Engineer: The target is the mite allergen Der p 2: DQVDVKDCANHEIKKVLVPGCHGSEPCIIHRGKPFQLEAVFEANQNTKTAKIEIKASIDGLEVDVPGIDPNACHYMKCPLVKGQQYDIKYTWNVPKIAPKSENVVVTVKVMGDDGVLACAIATHAKIRD

The starting antibody Fv, numbered sequentially along each chain, is: VH: QVQLQESGPGLVKPSETLSLTCTVSGFSVSSLYWHWVRQAPGKGLEWLGVIRRSGDTEYNTPFTSRLTISVDTSKNQFSLKLSSVTAADTAVYYCARLESISILHWGQGTLVTVSS VL: EIVLTQSPDFQSVTPKEKVTITCRASQSVGANLHWYQQKPDQSPKLLIKHADSLESGIPSRFSGSGSGTDFTLTINSLEAEDAATYYCQQSQFTSLTFGQGTKLEIK

Structure prediction before any mutation:
Amino acid sequence: DQVDVKDCANHEIKKVLVPGCHGSEPCIIHRGKPFQLEAVFEANQNTKTAKIEIKASIDGLEVDVPGIDPNACHYMKCPLVKGQQYDIKYTWNVPKIAPKSENVVVTVKVMGDDGVLACAIATHAKIRD
Amino acid sequence: QVQLQESGPGLVKPSETLSLTCTVSGFSVSSLYWHWVRQAPGKGLEWLGVIRRSGDTEYNTPFTSRLTISVDTSKNQFSLKLSSVTAADTAVYYCARLESISILHWGQGTLVTVSS
Amino acid sequence: EIVLTQSPDFQSVTPKEKVTITCRASQSVGANLHWYQQKPDQSPKLLIKHADSLESGIPSRFSGSGSGTDFTLTINSLEAEDAATYYCQQSQFTSLTFGQGTKLEIK
Repeated sequence: DQVDVKDCANHEIKKVLVPGCHGSEPCIIHRGKPFQLEAVFEANQNTKTAKIEIKASIDGLEVDVPGIDPNACHYMKCPLVKGQQYDIKYTWNVPKIAPKSENVVVTVKVMGDDGVLACAIATHAKIRD
Repeated sequence: QVQLQESGPGLVKPSETLSLTCTVSGFSVSSLYWHWVRQAPGKGLEWLGVIRRSGDTEYNTPFTSRLTISVDTSKNQFSLKLSSVTAADTAVYYCARLESISILHWGQGTLVTVSS
Repeated sequence: EIVLTQSPDFQSVTPKEKVTITCRASQSVGANLHWYQQKPDQSPKLLIKHADSLESGIPSRFSGSGSGTDFTLTINSLEAEDAATYYCQQSQFTSLTFGQGTKLEIK
């Protein structure tokens, strides 16, 4: 279902879909389970590469997000063409020992050859069992 | 630059506890996922377990009854204890950290021999 | 548990030939599959990360491909120094696993 995220670039992201989540309601990330998402965005540049950068804050502390493949071209057909829409689906297997928290902020940025392709901040995620 | 250094006795008697420490420099042990991996002579690599700064751990199933991994944030160290050792536990033991993008950075390894 | 199965277990190879090593995962690991080289009495050395990204300082004769469950490490023109054991490793799950290894020797 479609979820709300804050844009941190120029609105290249058109929608973000997370099964079982909706709007600005709490979106539960279950420890030790897969977490699936889909994003649709419009390319703002011609680029041969697309690199995912993730930063996460849990209870105000910056933490690592393990198990992320940073090459977005593994999940969509590169090179990207300016003006075209791309649909990327990603599954993250949440660590069994991930910190539980009700205060999670995740920033996802995708970088192309000429700069930022997309940027989103998710503030409605919760990490639970 | 992050450095990982294993330390501890190189010889342990059967039935006793193998105890190793990994000293971390260049980064805080509090912020990452820290692993132990071992390799018996002539054999492949075997993951033992992982710890986070909270003390939360996950162990490889065959070791759940004998393995304890712990962290000491004040010394920037994490440790491994493996109880009731036998000759089968003779191995080079590596500590490692898992970087955010899933790349292991390894220590140099330390051989522990289990022998009478 | 994710089991990684490499093929072959052992291969004797002539210098300058192309070598292919495969790794098959018991379930999908996406592209979170990495390749290491290990020479006797040394720590494993990272060669390829995330299926196909060459680690800095690694010769371009090494390459990787694959996604999901089927992965390949290729050495395009084998050199004598490439005699070693090669391991795949998955990090899709924090309970890491390694393949059983592939030993390459020079004929």

Analyst: All structures and binding outcomes here are computational predictions, and none has been measured.

Engineer: Heavy-chain Val50 rests against target Ile97. What does valine 50 to phenylalanine do?

Analyst: It brings a large predicted loss, so the start remains the running best. No reliable pose emerges, but the ring may be too big for the space beside Ile97.

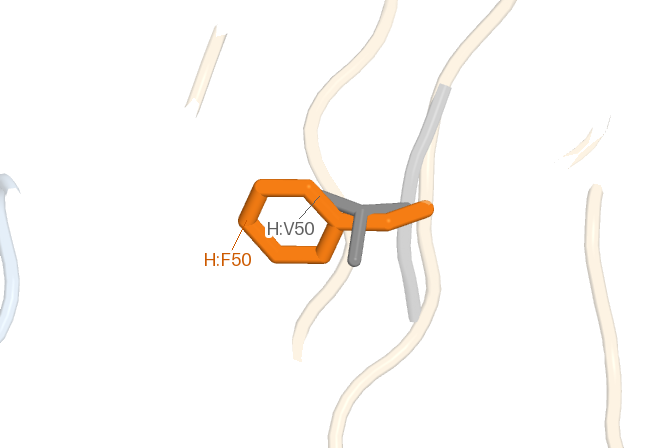
Heavy-chain valine 50 to phenylalanine, with the old binder overlaid on the new pose, the old side chain gray, the new orange, and no target residue (otherwise blue) near enough to draw. Each close-up shows one of several predicted models, with close polar atoms joined by dashes; the description keeps to bonds found in a majority of the models.

Engineer: What about heavy-chain arginine 52 to isoleucine with isoleucine 101 to threonine? Arg52 touches target Ile97 and Pro99 and hydrogen-bonds to the Ile97 backbone, while Ile101 grazes target Ile68 and Pro70.

Analyst: Predicted affinity rises, making this the running best. Ile52 keeps the packing without the hydrogen bond, and Thr101 grazes the same residues. Isoleucine plausibly suits that nonpolar patch, but either mutation could be responsible.

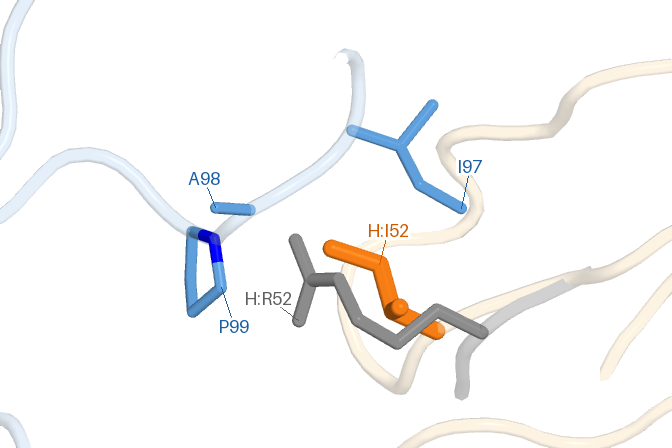
Heavy-chain arginine 52 to isoleucine, with target Ile97, Ala98 and Pro99.

Engineer: Heavy-chain Ser100 hydrogen-bonds to the backbone of target Val65. How does serine 100 to lysine fare?

Analyst: Predicted binding is about level, so serine stays. Lysine finds no lasting partner, but new packing elsewhere, including heavy-chain Thr101 against target Pro70, may offset the lost contacts.

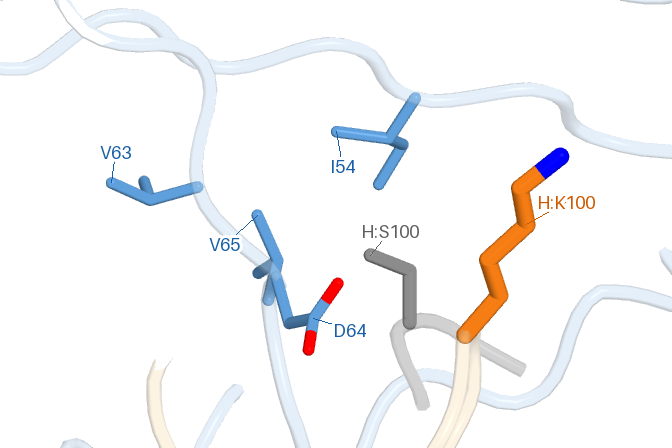
Heavy-chain serine 100 to lysine, with target Ile54, Val63, Asp64 and Val65.

Engineer: Suppose heavy-chain arginine 53 to tyrosine and glutamate 99 to aspartate join light-chain serine 91 to alanine. Arg53 lies against target Leu61, Glu99 skims target Asp64 and Pro66, and Ser91 skims target Gly67.

Analyst: That gives a slight predicted gain, and all three enter the running best. Tyr53 spans target Leu61 and Pro99, while Asp99 and Ala91 remain marginal. Heavy-chain Ser100 adds a hydrogen bond to target Asp64, and heavy-chain Thr101 settles against target Pro70. The ring may suit its nonpolar neighbours, though its effect is not isolated.

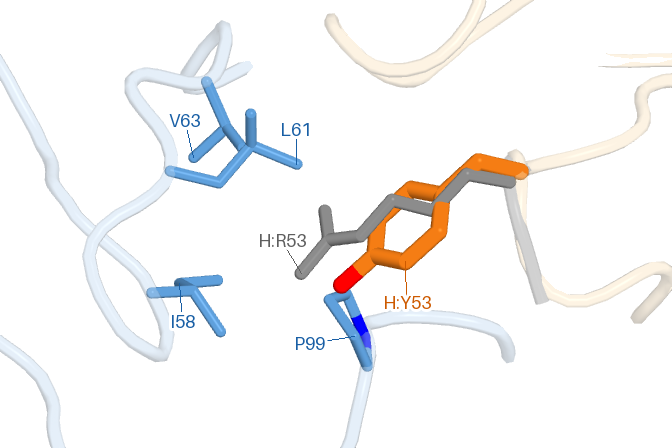
Heavy-chain arginine 53 to tyrosine, with target Ile58, Leu61, Val63 and Pro99.

Engineer: Heavy-chain Phe27 hardly reaches target Asp64. What comes of phenylalanine 27 to tyrosine?

Analyst: The prediction scarcely moves, and phenylalanine stays. The new hydroxyl hydrogen-bonds to Asp64, but heavy-chain Tyr53 leaves target Pro99, perhaps cancelling any benefit.

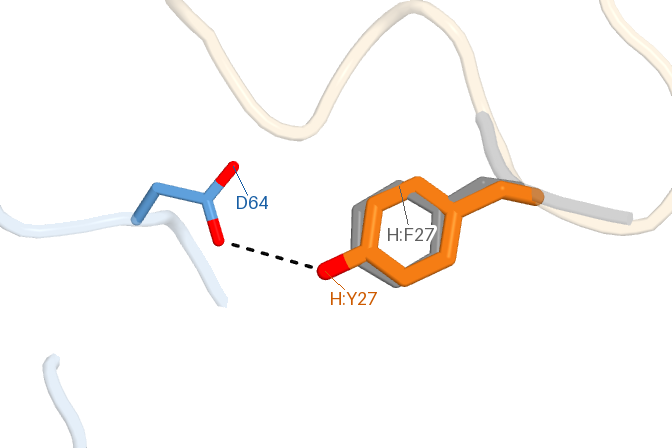
Heavy-chain phenylalanine 27 to tyrosine, with target Asp64.

Engineer: And heavy-chain isoleucine 52 to leucine, where isoleucine covers target Ile97 and Pro99?

Analyst: Modelled binding is similar, so the running best stands. Leucine covers both plus target Ala98, although some other contacts slip, including heavy-chain Tyr53 on target Leu61. The patch seems to accept either shape.

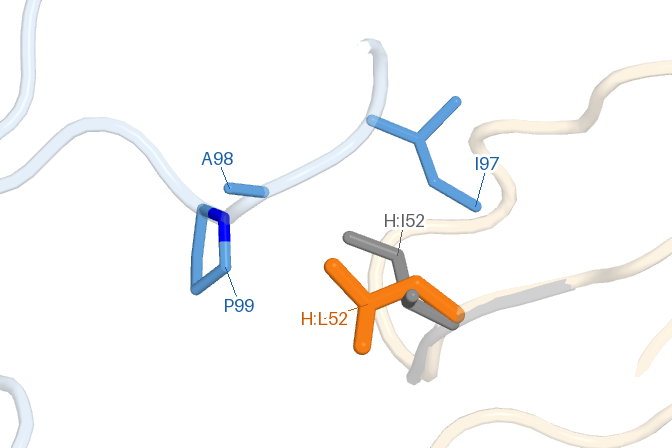
Heavy-chain isoleucine 52 to leucine, with target Ile97, Ala98 and Pro99.

Engineer: What about heavy-chain isoleucine 52 to arginine with threonine 101 to valine? Ile52 sits on that same patch, and Thr101 on target Pro70.

Analyst: This design is far less likely to bind, by the model, and is dropped. Without a dependable pose, contacts cannot explain the loss or assign it to either mutation.

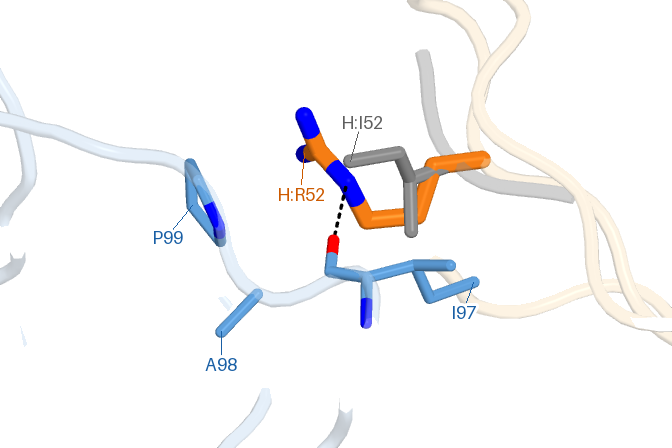
Heavy-chain isoleucine 52 to arginine, with target Ile97, Ala98 and Pro99.

Engineer: Consider heavy-chain isoleucine 51 to phenylalanine, arginine 97 to isoleucine and serine 102 to valine. Ile51 brushes target Ile97, Arg97 forms a salt bridge with target Asp64, and Ser102 hydrogen-bonds to the target backbone at Gly67 and Ile68.

Analyst: Predicted affinity falls sharply, and none is kept. The pose is uncertain. The nonpolar replacements cannot supply that salt bridge or those side-chain hydrogen bonds, which may explain it, though the bulkier Phe51 could also contribute.

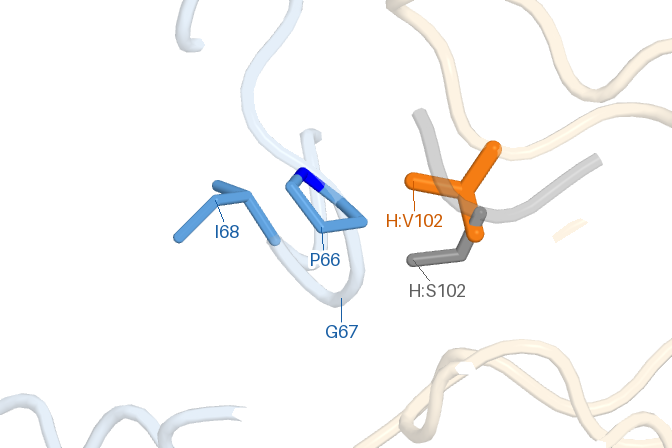
Heavy-chain serine 102 to valine, with target Pro66, Gly67 and Ile68.

Engineer: Heavy-chain Leu32 leans on target Val63 and Pro99. What does leucine 32 to serine do?

Analyst: It is predicted to boost binding and joins the running best. Ser32 touches and hydrogen-bonds to target Asp64, while heavy-chain Ser31 gains a hydrogen bond to the backbone of target Glu62. Shedding leucine's bulk may let the loop settle along this acidic stretch.

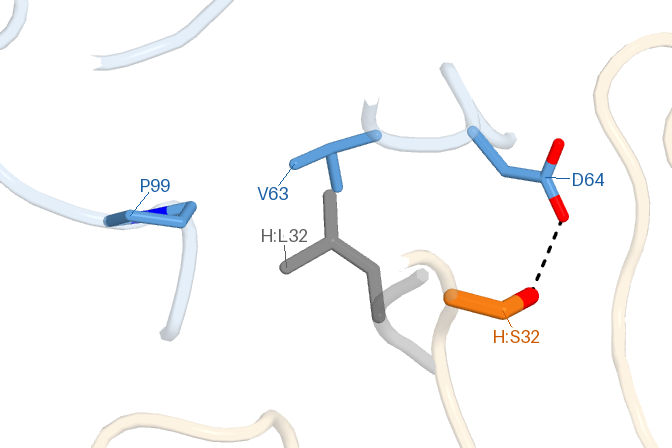
Heavy-chain leucine 32 to serine, with target Val63, Asp64 and Pro99.

Engineer: How about heavy-chain glutamate 58 to tryptophan, serine 100 to histidine and threonine 101 to tryptophan? Glu58 grazes target Lys96 and Ile97, Ser100 hydrogen-bonds to target Asp64 and Val65, and Thr101 meets target Pro70.

Analyst: Expected binding is much the same, so none carries forward. Trp58 lies against target Lys96, His100 against target Asp64, and Trp101 against target Lys51 and Pro70. The added packing may only repay the lost hydrogen bonds and lost contact with target Leu61.

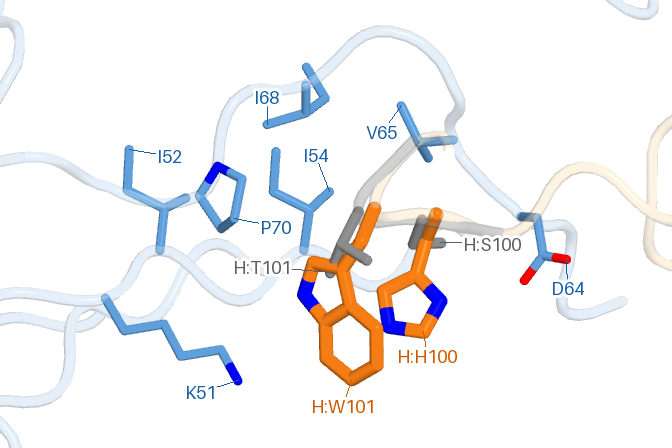
Heavy-chain serine 100 to histidine and threonine 101 to tryptophan, with target residues including Lys51, Asp64, Val65 and Pro70.

Engineer: Light-chain Ala31 touches target His74. What happens with alanine 31 to tyrosine?

Analyst: Predicted affinity holds steady, and alanine stays. The ring also reaches target Asp69 and Tyr75, but covering more surface here apparently adds little.

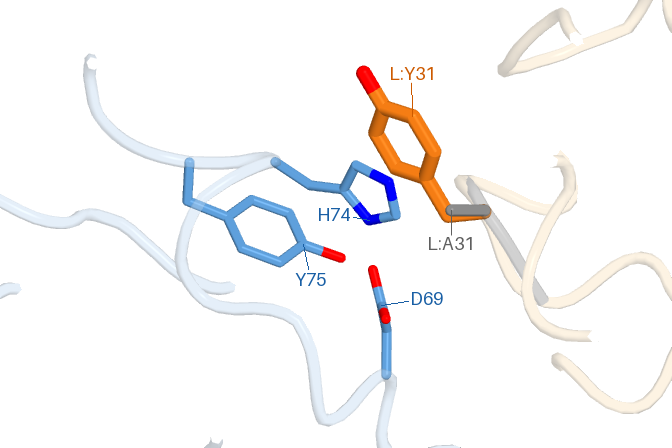
Light-chain alanine 31 to tyrosine, with target Asp69, His74 and Tyr75.

Engineer: And light-chain alanine 31 to tyrosine with aspartate 52 to asparagine? Both old residues touch target His74, and Asp52 hydrogen-bonds to it.

Analyst: The model sees no real difference, so neither is adopted. Tyr31 meets target His74 and Tyr75, and Asn52 keeps the hydrogen bond, suggesting that a neutral partner suffices.

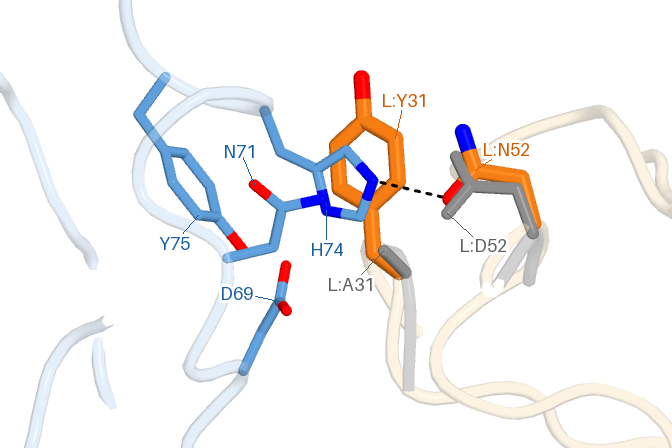
Light-chain alanine 31 to tyrosine and aspartate 52 to asparagine, with target Asp69, Asn71, His74 and Tyr75.

Engineer: What of heavy-chain glutamate 58 to arginine with light-chain glutamine 92 to glutamate? Glu58 skims target Lys96 and Ile97, and Gln92 hydrogen-bonds to target Asn93.

Analyst: It is a predicted tie, leaving the running best in place. Glu92 preserves the bond. Arg58 presses against target Lys96 and Ile97, but repulsion from the lysine may offset that packing.

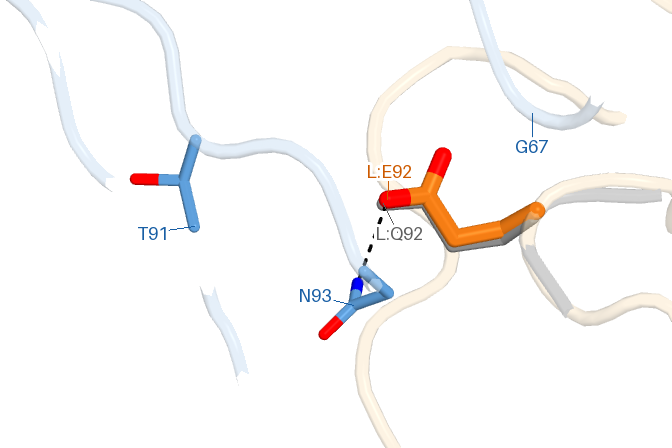
Light-chain glutamine 92 to glutamate, with target Gly67, Thr91 and Asn93.

Engineer: Heavy-chain Ser32 and Ser100 both hydrogen-bond to target Asp64, and Ser100 also to the target's Val65 backbone. What follows from serine 32 to histidine with serine 100 to valine?

Analyst: The pair is expected to hurt, so both serines stay. His32 still bonds to Asp64, whereas Val100 merely touches it. Heavy-chain Arg97 loses its salt bridge, and heavy-chain Leu98 leaves target Pro66. A disturbed polar network around Asp64 is a likely cause, though neither mutation is isolated.

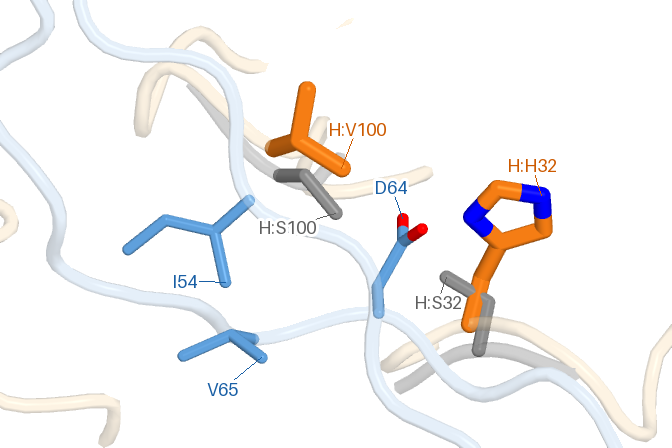
Heavy-chain serine 100 to valine and serine 32 to histidine, with target Ile54, Asp64 and Val65.

Engineer: Take heavy-chain tyrosine 53 to asparagine with light-chain alanine 31 to tyrosine and serine 95 to isoleucine. Tyr53 spans target Leu61 and Pro99, Ala31 meets target His74, and Ser95 has no regular partner.

Analyst: Computed binding is about unchanged, and the design is set aside. Neither Asn53 nor Ile95 holds the target, while Tyr31 covers target His74 and Tyr75. The ring at heavy-chain 53 appears dispensable in this combination.

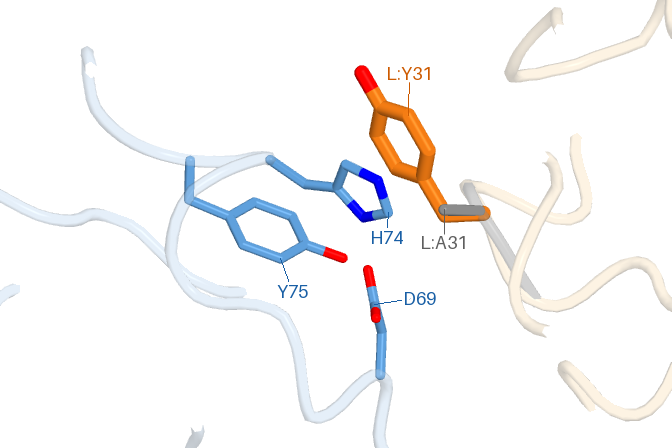
Light-chain alanine 31 to tyrosine, with target Asp69, His74 and Tyr75.

Engineer: What does heavy-chain isoleucine 52 to valine do at its contact with target Ile97 and Pro99?

Analyst: Predicted affinity is comparable, so isoleucine remains. Valine reaches both, although heavy-chain Ser30 and Tyr53 leave target Leu61. A smaller nonpolar side chain seems sufficient.

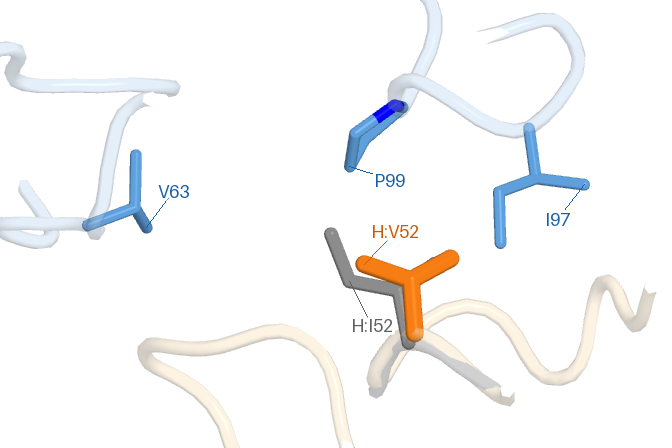
Heavy-chain isoleucine 52 to valine, with target Val63, Ile97 and Pro99.

Engineer: Light-chain Asp52 touches and hydrogen-bonds to target His74. How does aspartate 52 to asparagine fare alone?

Analyst: It is neutral in the model and is not kept. The packing goes but the hydrogen bond survives, again suggesting that the charge is unnecessary.

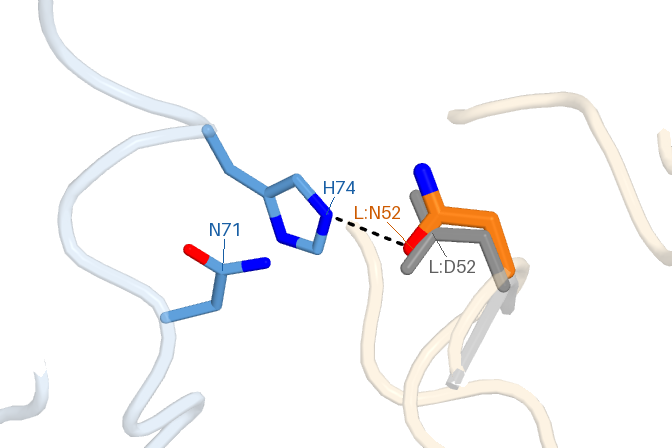
Light-chain aspartate 52 to asparagine, with target Asn71 and His74.

Engineer: What about heavy-chain serine 32 to proline, isoleucine 52 to arginine and tyrosine 53 to asparagine? Ser32 bonds to target Asp64, Ile52 covers target Ile97 and Pro99, and Tyr53 covers target Leu61 and Pro99.

Analyst: The design is about as likely to bind, by the model, so the running best stands. Pro32 only grazes Asp64, Asn53 disengages, and Arg52 keeps the packing while bonding to the Ile97 backbone. Heavy-chain Ser31 and Asp56 lose polar contacts, but heavy-chain Val29 now lies along target Glu62 to Asp64, perhaps compensating. Since arginine is tolerated here, the earlier loss may involve heavy-chain Val101 or depend on the surrounding residues.

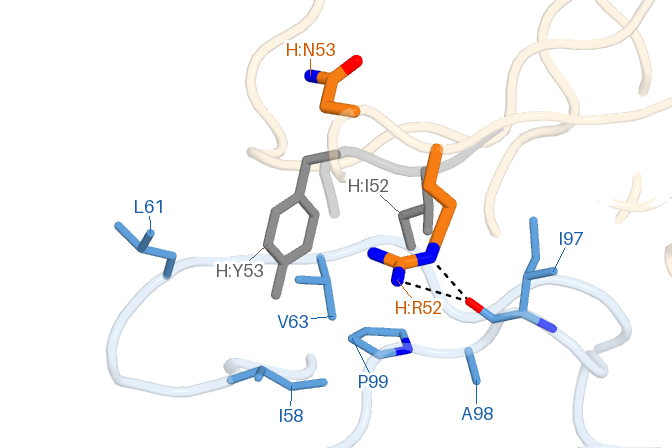
Heavy-chain isoleucine 52 to arginine and tyrosine 53 to asparagine, with target residues including Leu61, Ile97 and Pro99.

Engineer: And heavy-chain serine 54 to threonine with light-chain serine 53 to threonine and glutamine 92 to leucine? Neither serine has a stable target contact, while Gln92 hydrogen-bonds to target Asn93.

Analyst: Predicted binding hardly shifts, and none is retained. Thr54 meets target Pro99, Thr53 brushes target Asn71, and Leu92 only skims target Gly67 and Asn93. New packing may balance the lost bond.

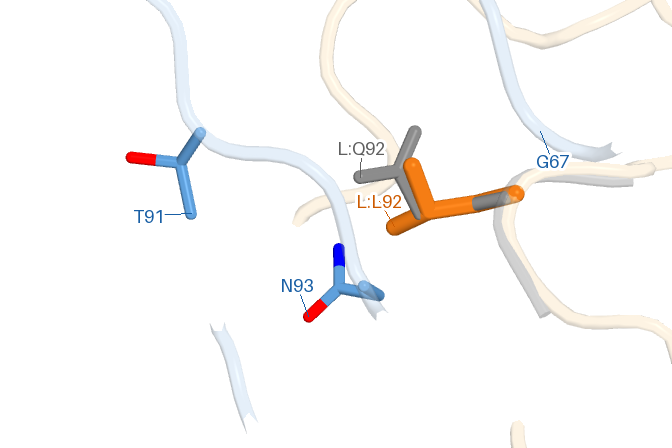
Light-chain glutamine 92 to leucine, with target Gly67, Thr91 and Asn93.

Engineer: Which design is best overall?

Analyst: It carries heavy-chain leucine 32 to serine, arginine 52 to isoleucine, arginine 53 to tyrosine, glutamate 99 to aspartate and isoleucine 101 to threonine, plus light-chain serine 91 to alanine. It shows a large predicted gain over the start, with a confidently modelled interface.

Its sequence is: VH: QVQLQESGPGLVKPSETLSLTCTVSGFSVSSSYWHWVRQAPGKGLEWLGVIIYSGDTEYNTPFTSRLTISVDTSKNQFSLKLSSVTAADTAVYYCARLDSTSILHWGQGTLVTVSS VL: EIVLTQSPDFQSVTPKEKVTITCRASQSVGANLHWYQQKPDQSPKLLIKHADSLESGIPSRFSGSGSGTDFTLTINSLEAEDAATYYCQQAQFTSLTFGQGTKLEIK

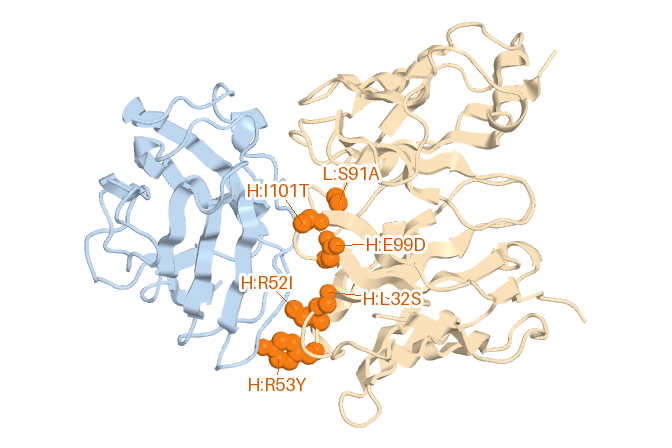
The whole final complex, with the target pale blue, the binder pale orange and side chains that differ from the start as orange spheres.

Engineer: What does this target want from a binder?

Analyst: The predictions favor small polar side chains along target Glu62 to Ile68. Heavy-chain Ser31, Ser32, Ser100 and Ser102 supply hydrogen bonds there, and heavy-chain Arg97 pairs with target Asp64. Nearby, heavy-chain Thr101 meets target Pro70.

They also favor nonpolar packing over target Leu61, Pro66, Pro95, Ile97 and Pro99, provided by heavy-chain Tyr33, Val50, Ile52, Tyr53 and Leu98, with leucine or valine serving about equally at 52. The light chain contacts target His74 and Asn93 and is more forgiving in the model.

The predictions argue against a bulky ring at heavy-chain 50, and against combinations that strip polar contacts from heavy-chain 97, 100 and 102 or pair heavy-chain Arg52 with Val101. Extra contact alone, as with tyrosine at light-chain 31, is not expected to help.